Mutating a minibinder against a Cohnella CheX-like protein

The binder covered a patch of β-strands and flanking helices on its target, a chemotaxis phosphatase CheX-like domain-containing protein from Cohnella. This surface offered an exposed strand edge for backbone hydrogen bonds, with hydrophobic side chains alongside. All structures here were predicted, and all binding outcomes were computed from them rather than measured.

Target sequence: MKQKQASFFSELKRSAEQNILKLGIPAKKTFRVPDREKNLDDYTSFVQVSGAIQGGVIFTVESGLALALAQSYILDPVTPEEAKSYAVEVVAELSNVICGNALTDKAPHPIYLGNPLLFVAQQAEIRTRSAKPLTQYFNTDNGSFQIMFIPMEQESELATIMNTKSE

Starting minibinder, 81 residues: MKKRRVLIIPLFGSKRNKKDRSINLQIAKNLLKDASREASDEELDKVVEKIKELAKKHYSLIIVEMYPSDDDPEITVRPKN

Predicted complex (target, then binder):
């Protein structure tokens, strides 16, 4: 149901903003032109969603922000090179926390989360058949990120939603 | 110049939906195929089988790296604890 999707996405946006702020990085909601909403940034996490709603969550982060998040997430001081080596794991963990914190215990119809799939790729994009993604873009001083929910009725369709562009 | 791709698949048991592992493996295969025109379905199936084999050892993450190449793409699969 579209109302459940919108409610979940509202919690997802709030969770993403709050968890990034917890690392000391304030974020502001921004707009992107609609034809750019399908582009993924360099660091991307995908989490399958099932139960009361069906689809996938995408958390995608520009390289500069991914490095800043890694530096903040690791309690000990690290060099930028060390932070780069941890960045993918930090994006994965943030994705887990963001998705988990978006769930409510009060819902009469449970929502289930899969394990994250992470990738680092240039020029990745989303290919959806006719589903309109719910998308929110955020800017920070270190770069931007997007949080998305892509409704999907068939689990097999999720397997084909993310691609890399040929140059 | 080589472009590096990293795919991480969390493969140990969790309280989450177990069907996601099969879908995540197919997504990983599709991303690798899109990134390398030289990799055959047979080569990619071998990568998927290696991931499944390592998952039996209860690793928390499995890292798949691919170096696109004009000659022969190099694909490596390794566990991470």
């Amino acid at each position: 149901m579209k109302q459940k999707q919108a409610s979940f996405f509202s919690e997802l946006k709030r969770s993403a903003e709050q968890n990034i702020l917890k690392l000391g990085i304030p974020a502001k909601k921004t707009f992107r032109v609609p034809d750019r909403e399908k582009n993924l940034d360099d660091y991307t996490s995908f989490v399958q969603v099932s139960g009361a709603i069906q689809g996938g969550v995408i958390f995608t982060v520009e390289s500069g922000l991914a490095l800043a998040l890694a530096q903040s997430y690791i309690l000990d001081p690290v060099t930028p090179e060390e932070a780069k080596s941890y960045a993918v794991e930090v994006v994965a963990e943030l994705s887990n926390v963001i998705c988990g914190n978006a769930l409510t215990d009060k819902a009469p119809h449970p929502i289930y989360l899969g394990n994250p799939l992470l990738f680092v790729a240039q020029q990745a994009e989303i290919r959806t058949r006719s589903a309109k993604p719910l998308t929110q873009y955020f800017n920070t001083d270190n770069g931007s990120f997007q949080i998305m929910f892509i409704p999907m009725e068939q689990e097999s369709e999720l397997a084909t939603i993310m691609n890399t562009k040929s140059e | 110049m080589k472009k590096r791709r990293v795919l991480i698949i969390p493969l140990f048991g969790s309280k989450r939906n177990k069907k996601d592992r099969s879908i995540n493996l197919q997504i990983a295969k599709n991303l690798l195929k899109d990134a390398s025109r030289e990799a055959s379905d047979e080569e990619l199936d071998k990568v998927v089988e290696k991931i499944k084999e390592l998952a039996k050892k209860h690793y928390s993450l499995i890292i798949v790296e691919m170096y696109p190449s004009d000659d022969d793409p190099e694909i490596t699969v390794r566990p991470k604890n």

At the start, the binder's first strand and the loop before it ran along that edge, with binder Val6 and Ile8 forming backbone hydrogen bonds to target Val120 and Leu118, respectively. The binder's first helix laid Ile27 and Leu31 across target Phe46, Leu117, Phe119 and Met162. Each trial mutated the working design, meaning the best binder so far, and was compared with it.

Trial 1. With leucine in place of Lys80, binding would probably be compromised, according to the prediction. The lysine, on the binder's third strand, had only grazed target Glu89, and the mutant could not be placed reliably on the target. Even a loosely held positive charge may have helped near that carboxylate, and leucine offered no such attraction. Lys80 stayed.

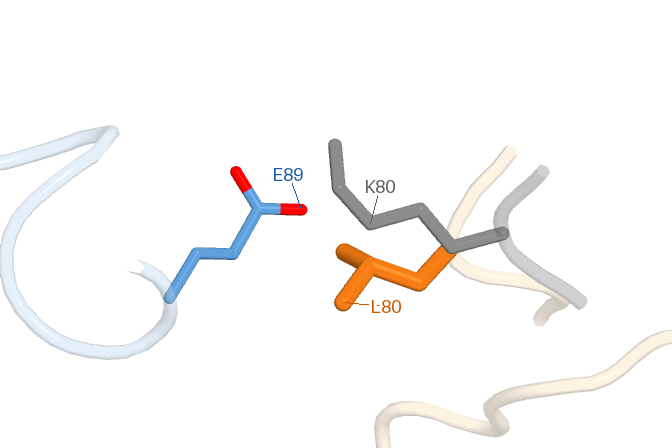
Leucine in place of binder Lys80 near target Glu89, with the old side chain gray, the new one orange and target residues blue. Only one of the repeated predictions is pictured each time, with dashes for its possible hydrogen bonds; the discussion ignores those that don't recur across predictions.

Trial 2. What was modeled here was lysine in place of Arg4, proline in place of Val6 and isoleucine in place of Leu7, and the set appeared to impair binding. Binder Arg4 had brushed target Val120, binder Val6 had paired with its backbone, and binder Leu7 had rested on target Phe119. No dependable complex emerged, and the set was dropped. Proline lacks an amide hydrogen and fits strand pairing poorly, making it a plausible but unisolated cause.

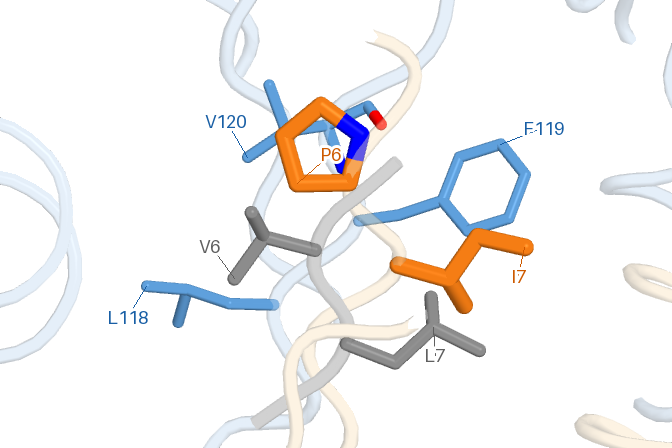
Isoleucine in place of binder Leu7 and proline in place of Val6, beside target Leu118, Phe119 and Val120.

Trial 3. With isoleucine in place of Pro10, the binder was expected to bind far more tightly. The proline, in the first strand, had lain against target Asn115 and Pro116, whereas the isoleucine only skimmed target Leu117. The binder shifted: its Ile23 reached target Phe46, while its Val6 lost its hold on target Val120 and its Ile8 left target Val88. The new side chain's contact explained little, so removing proline may instead have freed the strand to settle differently. This became the working design.

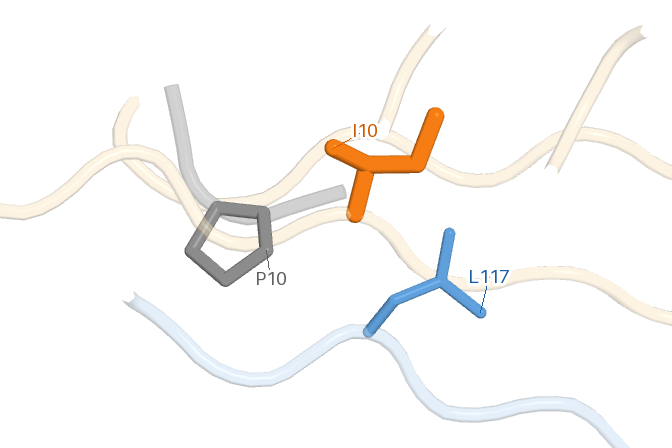
Isoleucine in place of binder Pro10 near target Leu117, with the old binder overlaid on the new pose.

Trial 4. In the computational screen, glycine in place of Ala35 was predicted to weaken binding sharply. The alanine, in the first helix, had made a backbone hydrogen bond to target Thr164, and the mutant had no trustworthy placement. Glycine has the same backbone groups but is much more flexible, so it may have loosened the helix that positioned them. Ala35 was retained.

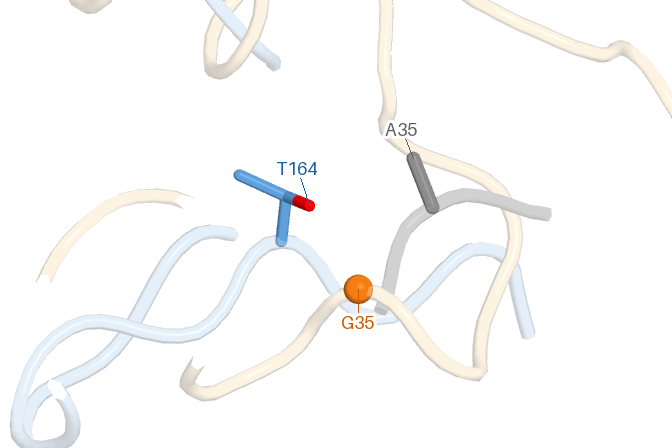
Glycine in place of binder Ala35 near target Thr164, overlaid on the earlier pose.

Trial 5. In this model, phenylalanine in place of Ile23 appeared to leave the binder worse at binding. From the first helix, both side chains contacted target Phe46, Gln48, Glu155, Leu158 and Ala159. Binder Asp34 even gained a salt bridge to target Arg127 and a hydrogen bond to the backbone of target Thr164. The contacts did not explain the decline, though the rigid ring may have fitted less comfortably. The mutation was discarded.

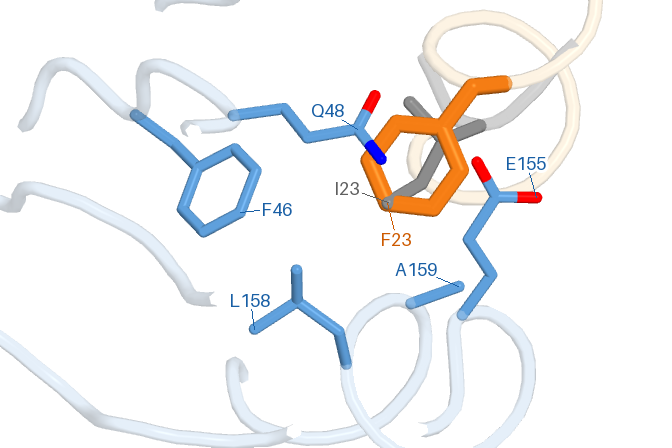
Phenylalanine in place of binder Ile23, among target Phe46, Gln48, Glu155, Leu158 and Ala159.

Trial 6. Together, glutamate in place of Arg4, aspartate in place of Asn24 and leucine in place of Ala35 pushed predicted binding steeply downward. Binder Arg4 had lightly touched target Gln122, Gln123 and Lys165. In the binder's first helix, Asn24 had hydrogen-bonded to the backbone of target Asn115 and leaned on target Leu117, while Ala35 had bonded to target Thr164. The mutant found no convincing position and was rejected. Aspartate cannot donate a side-chain hydrogen bond as asparagine can, but the charge reversal or the bulkier leucine could also have been responsible.

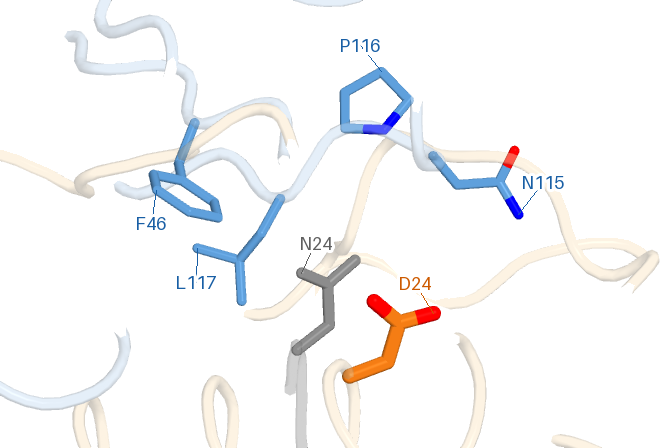
Aspartate in place of binder Asn24, overlaid on the earlier pose beside target Phe46, Asn115, Pro116 and Leu117.

Trial 7. With valine in place of Ile23, modeled binding would probably be about the same. The shorter side chain still met target Phe46, Gln48 and Glu155 but no longer reached Leu158 or Ala159, suggesting that those last contacts were dispensable. The working design kept isoleucine.

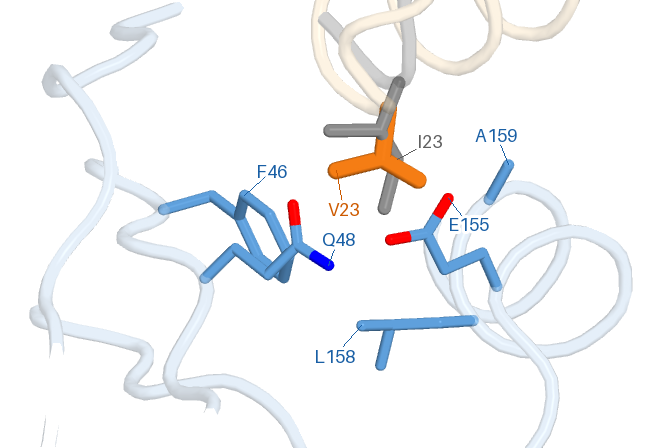
Valine in place of binder Ile23, with target Phe46, Gln48, Glu155, Leu158 and Ala159.

Trial 8. This trial modeled valine in place of Ile10, methionine in place of Ile23 and lysine in place of Leu61, which appeared to leave binding essentially unaffected. The valine skimmed target Leu117 as before, and the methionine kept its predecessor's contacts except target Phe46. On the binder's second strand, the lysine turned simple packing against target Glu89 into a salt bridge. Binder Lys19 also paired with target Glu155, and binder Ile8 met target Phe119. Exposed salt bridges often yield little because water competes for the charges; alternatively, gains and losses may have cancelled. None was carried forward.

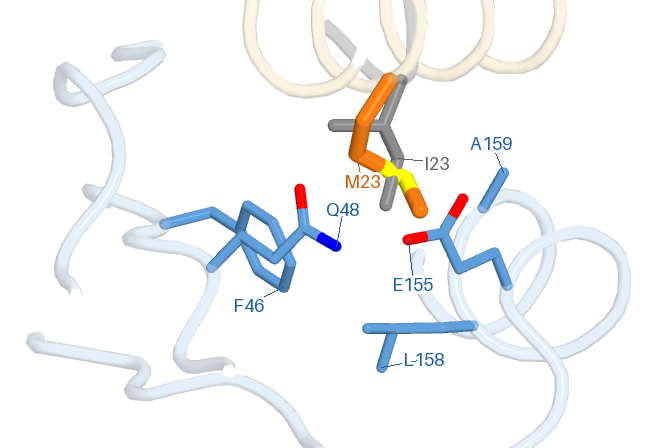
Methionine in place of binder Ile23, with target Phe46, Gln48, Glu155, Leu158 and Ala159.

Trial 9. With glycine in place of Lys15, aspartate in place of Glu53 and serine in place of Asp72, the binder was expected to bind more tightly. Binder positions 15 and 72 lay in loops and 53 in the second helix, and none touched the target consistently before or after. Binder Phe12, however, came to rest on target Asn115. The benefit was presumably indirect and could not be assigned to any one mutation. All three entered the working design.

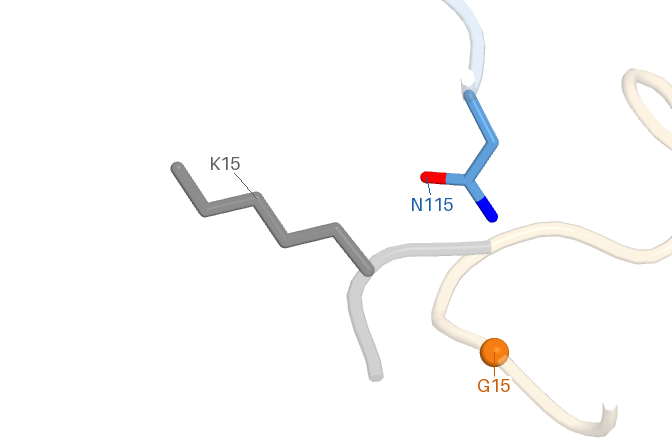
Glycine in place of binder Lys15, shown with target Asn115 and the old binder overlaid on the new pose.

Trial 10. In the screen, threonine in place of Val6 was predicted to weaken binding greatly. The valine, in the loop before the first strand, had by now only brushed target Val120 and Ala121, and threonine brushed just the former. Yet the binder moved: its Phe12 lost target Ala92 and Asn115, and its Lys80 lost a salt bridge to target Glu89. These distant losses probably mattered, although the local contacts did not show why swapping a methyl for a hydroxyl caused them. Val6 stayed.

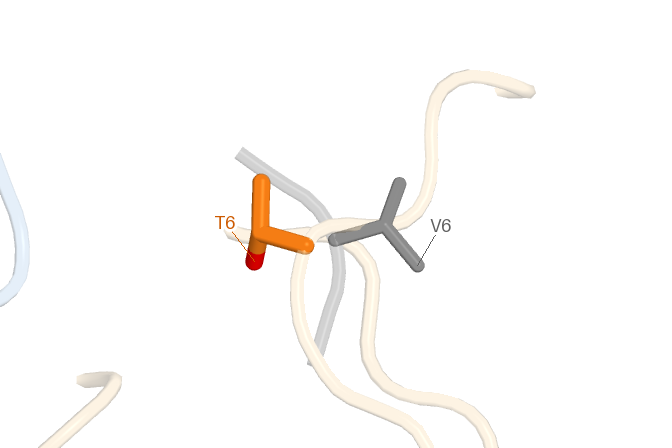
Threonine in place of binder Val6, with no target residue near enough to be drawn.

Trial 11. In this model, histidine in place of Arg4, threonine in place of Val6 and phenylalanine in place of Leu11 appeared to make the binder worse at binding. Binder position 4 had no lasting contact either way, the threonine grazed target Val120, and the phenylalanine rested on target Leu117 as leucine had. Binder Phe12 gained a backbone hydrogen bond to target Asn115, while binder Ile23 lost target Phe46. The decline was milder than with threonine alone, hinting that one or both companions partly compensated. The set was not kept.

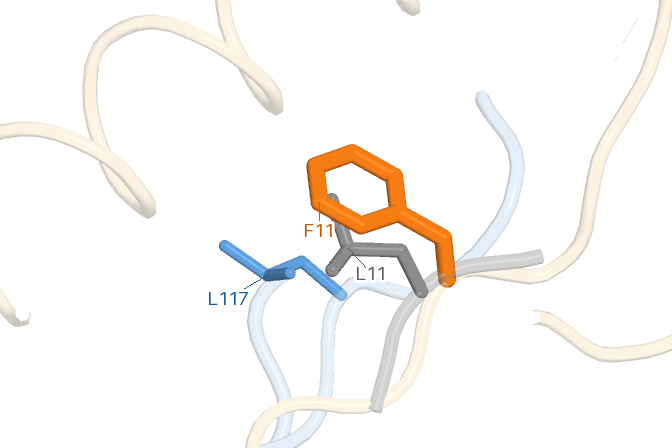
Phenylalanine in place of binder Leu11, beside target Leu117.

Trial 12. Taken together, phenylalanine in place of Arg16, serine in place of Asp20 and phenylalanine in place of Asn30 pushed computed binding downward. In the binder's loop, position 16 lost a faint contact with target Asn115, while the serine newly met target Gly114 and hydrogen-bonded to the Asn115 backbone. In the binder's first helix, position 30 traded a hydrogen bond to the backbone of target Ala159 for packing on target Thr160, and Asp34 gained a hydrogen bond to target Thr164. Losing the asparagine's bond may have outweighed these additions, but it was not tested alone. The working design stood.

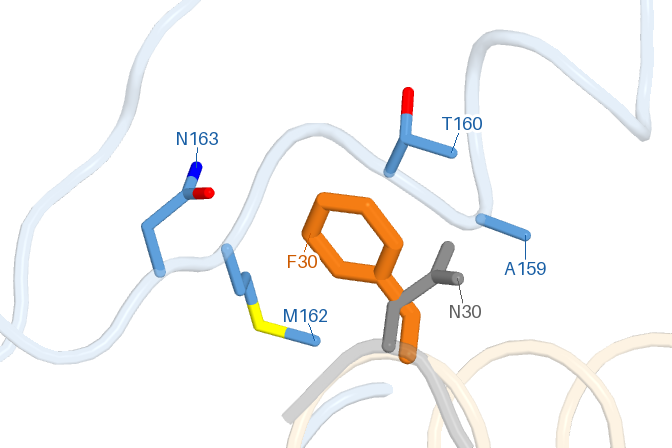
Phenylalanine in place of binder Asn30, with target Ala159, Thr160, Met162 and Asn163.

Trial 13. Given leucine in place of Ile23, glutamine in place of Asn24 and glycine in place of Ala35, the binder was expected to bind far less tightly. The original residues had engaged the target's Phe46 pocket, Asn115 backbone and Thr164, respectively. The mutant's placement was too uncertain to read contacts from, and it was dropped. Because the glycine alone had been very damaging, little could be inferred about the other two mutations.

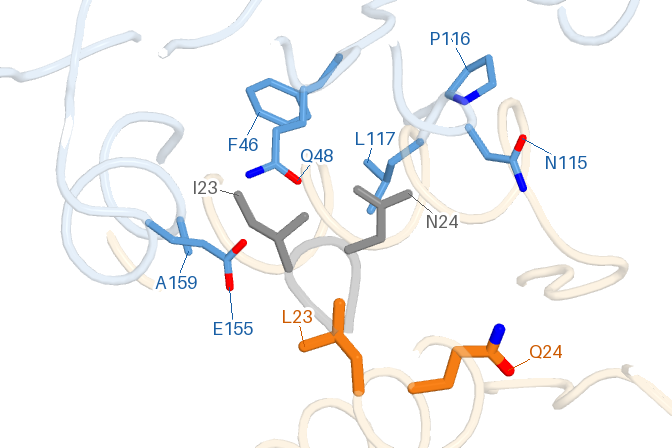
Leucine in place of binder Ile23 and glutamine in place of Asn24, overlaid on the earlier pose near target Phe46, Gln48, Asn115, Leu117 and Glu155.

Trial 14. In the screen, leucine in place of Ile8, phenylalanine in place of Leu11 and methionine in place of Gly13 were predicted to strengthen binding. In the first strand, the leucine preserved backbone pairing and packing with target Val120, and the phenylalanine stayed on target Leu117. The methionine, in the following loop, just reached target Asn115. Binder Phe12 exchanged packing on that asparagine for a backbone hydrogen bond and settled against target Glu89, which lost its salt bridge to binder Lys80. The same hydrogen bond had accompanied binder Phe11 in trial 11, suggesting that the ring helped seat the strand, though no mutation was isolated. All three joined the working design.

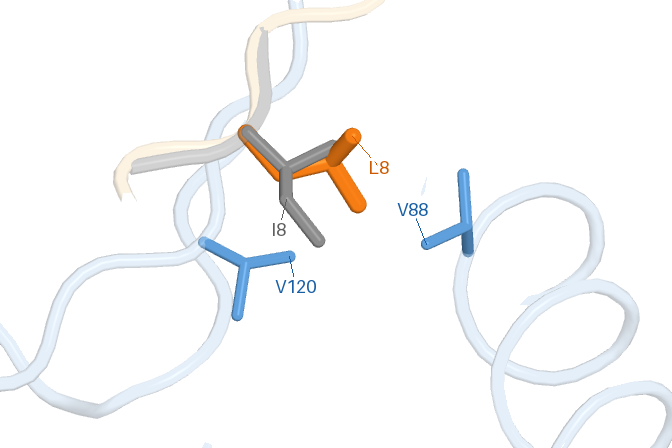
Leucine in place of binder Ile8, with target Val88 and Val120.

Trial 15. In this model, leucine in place of Ile23, histidine in place of Asn30 and glycine in place of Ala35 appeared to leave the binder much worse at binding. Binder Ile23 had occupied the pocket by target Phe46, binder Asn30 had by now hydrogen-bonded to target Asn163 and the Met162 backbone, and binder Ala35 had held target Thr164. No reliable complex was obtained, and the set was discarded. Again, the glycine could have accounted for the loss by itself.

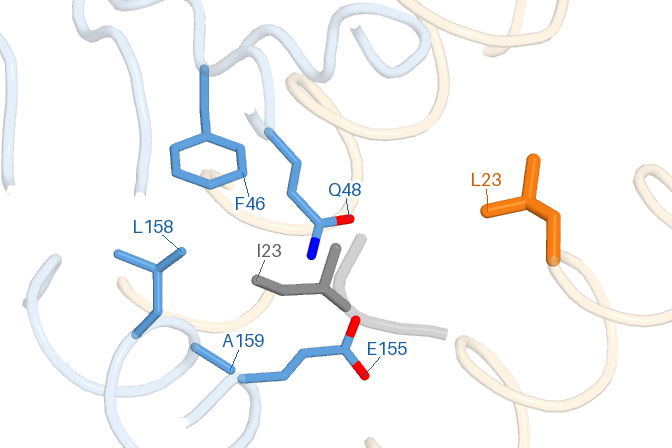
Leucine in place of binder Ile23, overlaid on the earlier pose among target Phe46, Gln48, Glu155, Leu158 and Ala159.

Trial 16. Overall, glutamate in place of Ile9, threonine in place of Arg16 and glutamate in place of Asp71 pushed predicted binding neither up nor down. Binder position 9 left target Leu117 and took over backbone pairing with target Val120 from binder Leu8, which in turn replaced binder Leu7 on target Phe119. Binder Ile10 met target Leu117, and binder Phe11 met target Val88. In the binder's loops, Thr16 grazed target Asn115 and Glu71 made no stable contact. The strand seemed to have slipped by one residue, presenting comparable hydrophobic groups. The mutations were not adopted.

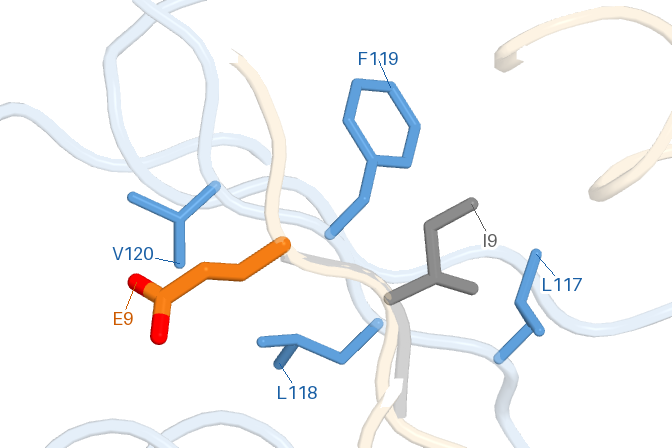
Glutamate in place of binder Ile9, beside target Leu117, Leu118, Phe119 and Val120.

The best design was the one from trial 14, predicted to bind far better than the start and with a confidently modeled interface. It differed from the start at Leu8, Ile10, Phe11, Met13, Gly15, Asp53 and Ser72.

Final sequence: MKKRRVLLIIFFMSGRNKKDRSINLQIAKNLLKDASREASDEELDKVVEKIKDLAKKHYSLIIVEMYPSDDSPEITVRPKN

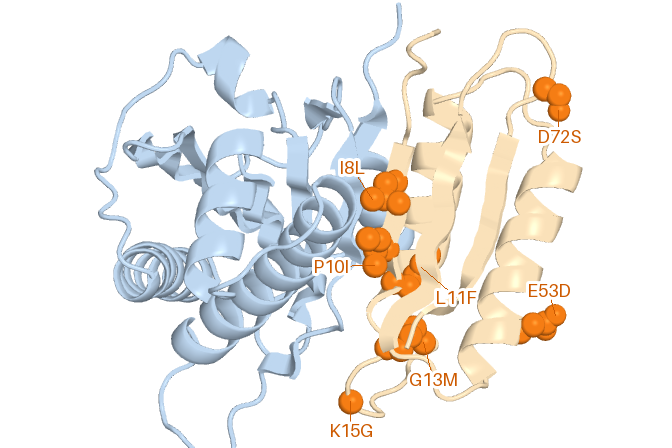
The whole final complex, with the target pale blue, the binder pale orange and side chains that differ from the start as orange spheres.

For this target, the predictions favored a hydrophobic, proline-free strand paired with the exposed edge. Binder Leu8 and Ile10 bonded to the backbones of target Val120 and Leu118, a register two residues along from the start. Binder Leu7, Ile9 and Phe11 covered target Phe119 and Leu117, while binder Ile10 and Phe12 reached the target helix at Val88, Glu89 and Ala92.

They also favored a well-formed helix alongside that strand. Binder position 23 suited an aliphatic side chain, with isoleucine and valine about equal, and binder Ile27 and Leu31 covered the neighboring hydrophobic surface. Polar groups completed the fit: binder Ser22 bonded to target Glu155, binder Asn24 and Asn30 to the target backbone, and binder Asp34 to target Arg127.

The predictions argued most strongly against glycine at binder position 35 and threonine at 6, and also against phenylalanine at 23 and, in the starting design, leucine at 80. Added salt bridges did not reliably raise predicted binding, whereas small changes that appeared to affect how the strand or helix sat had the largest effects.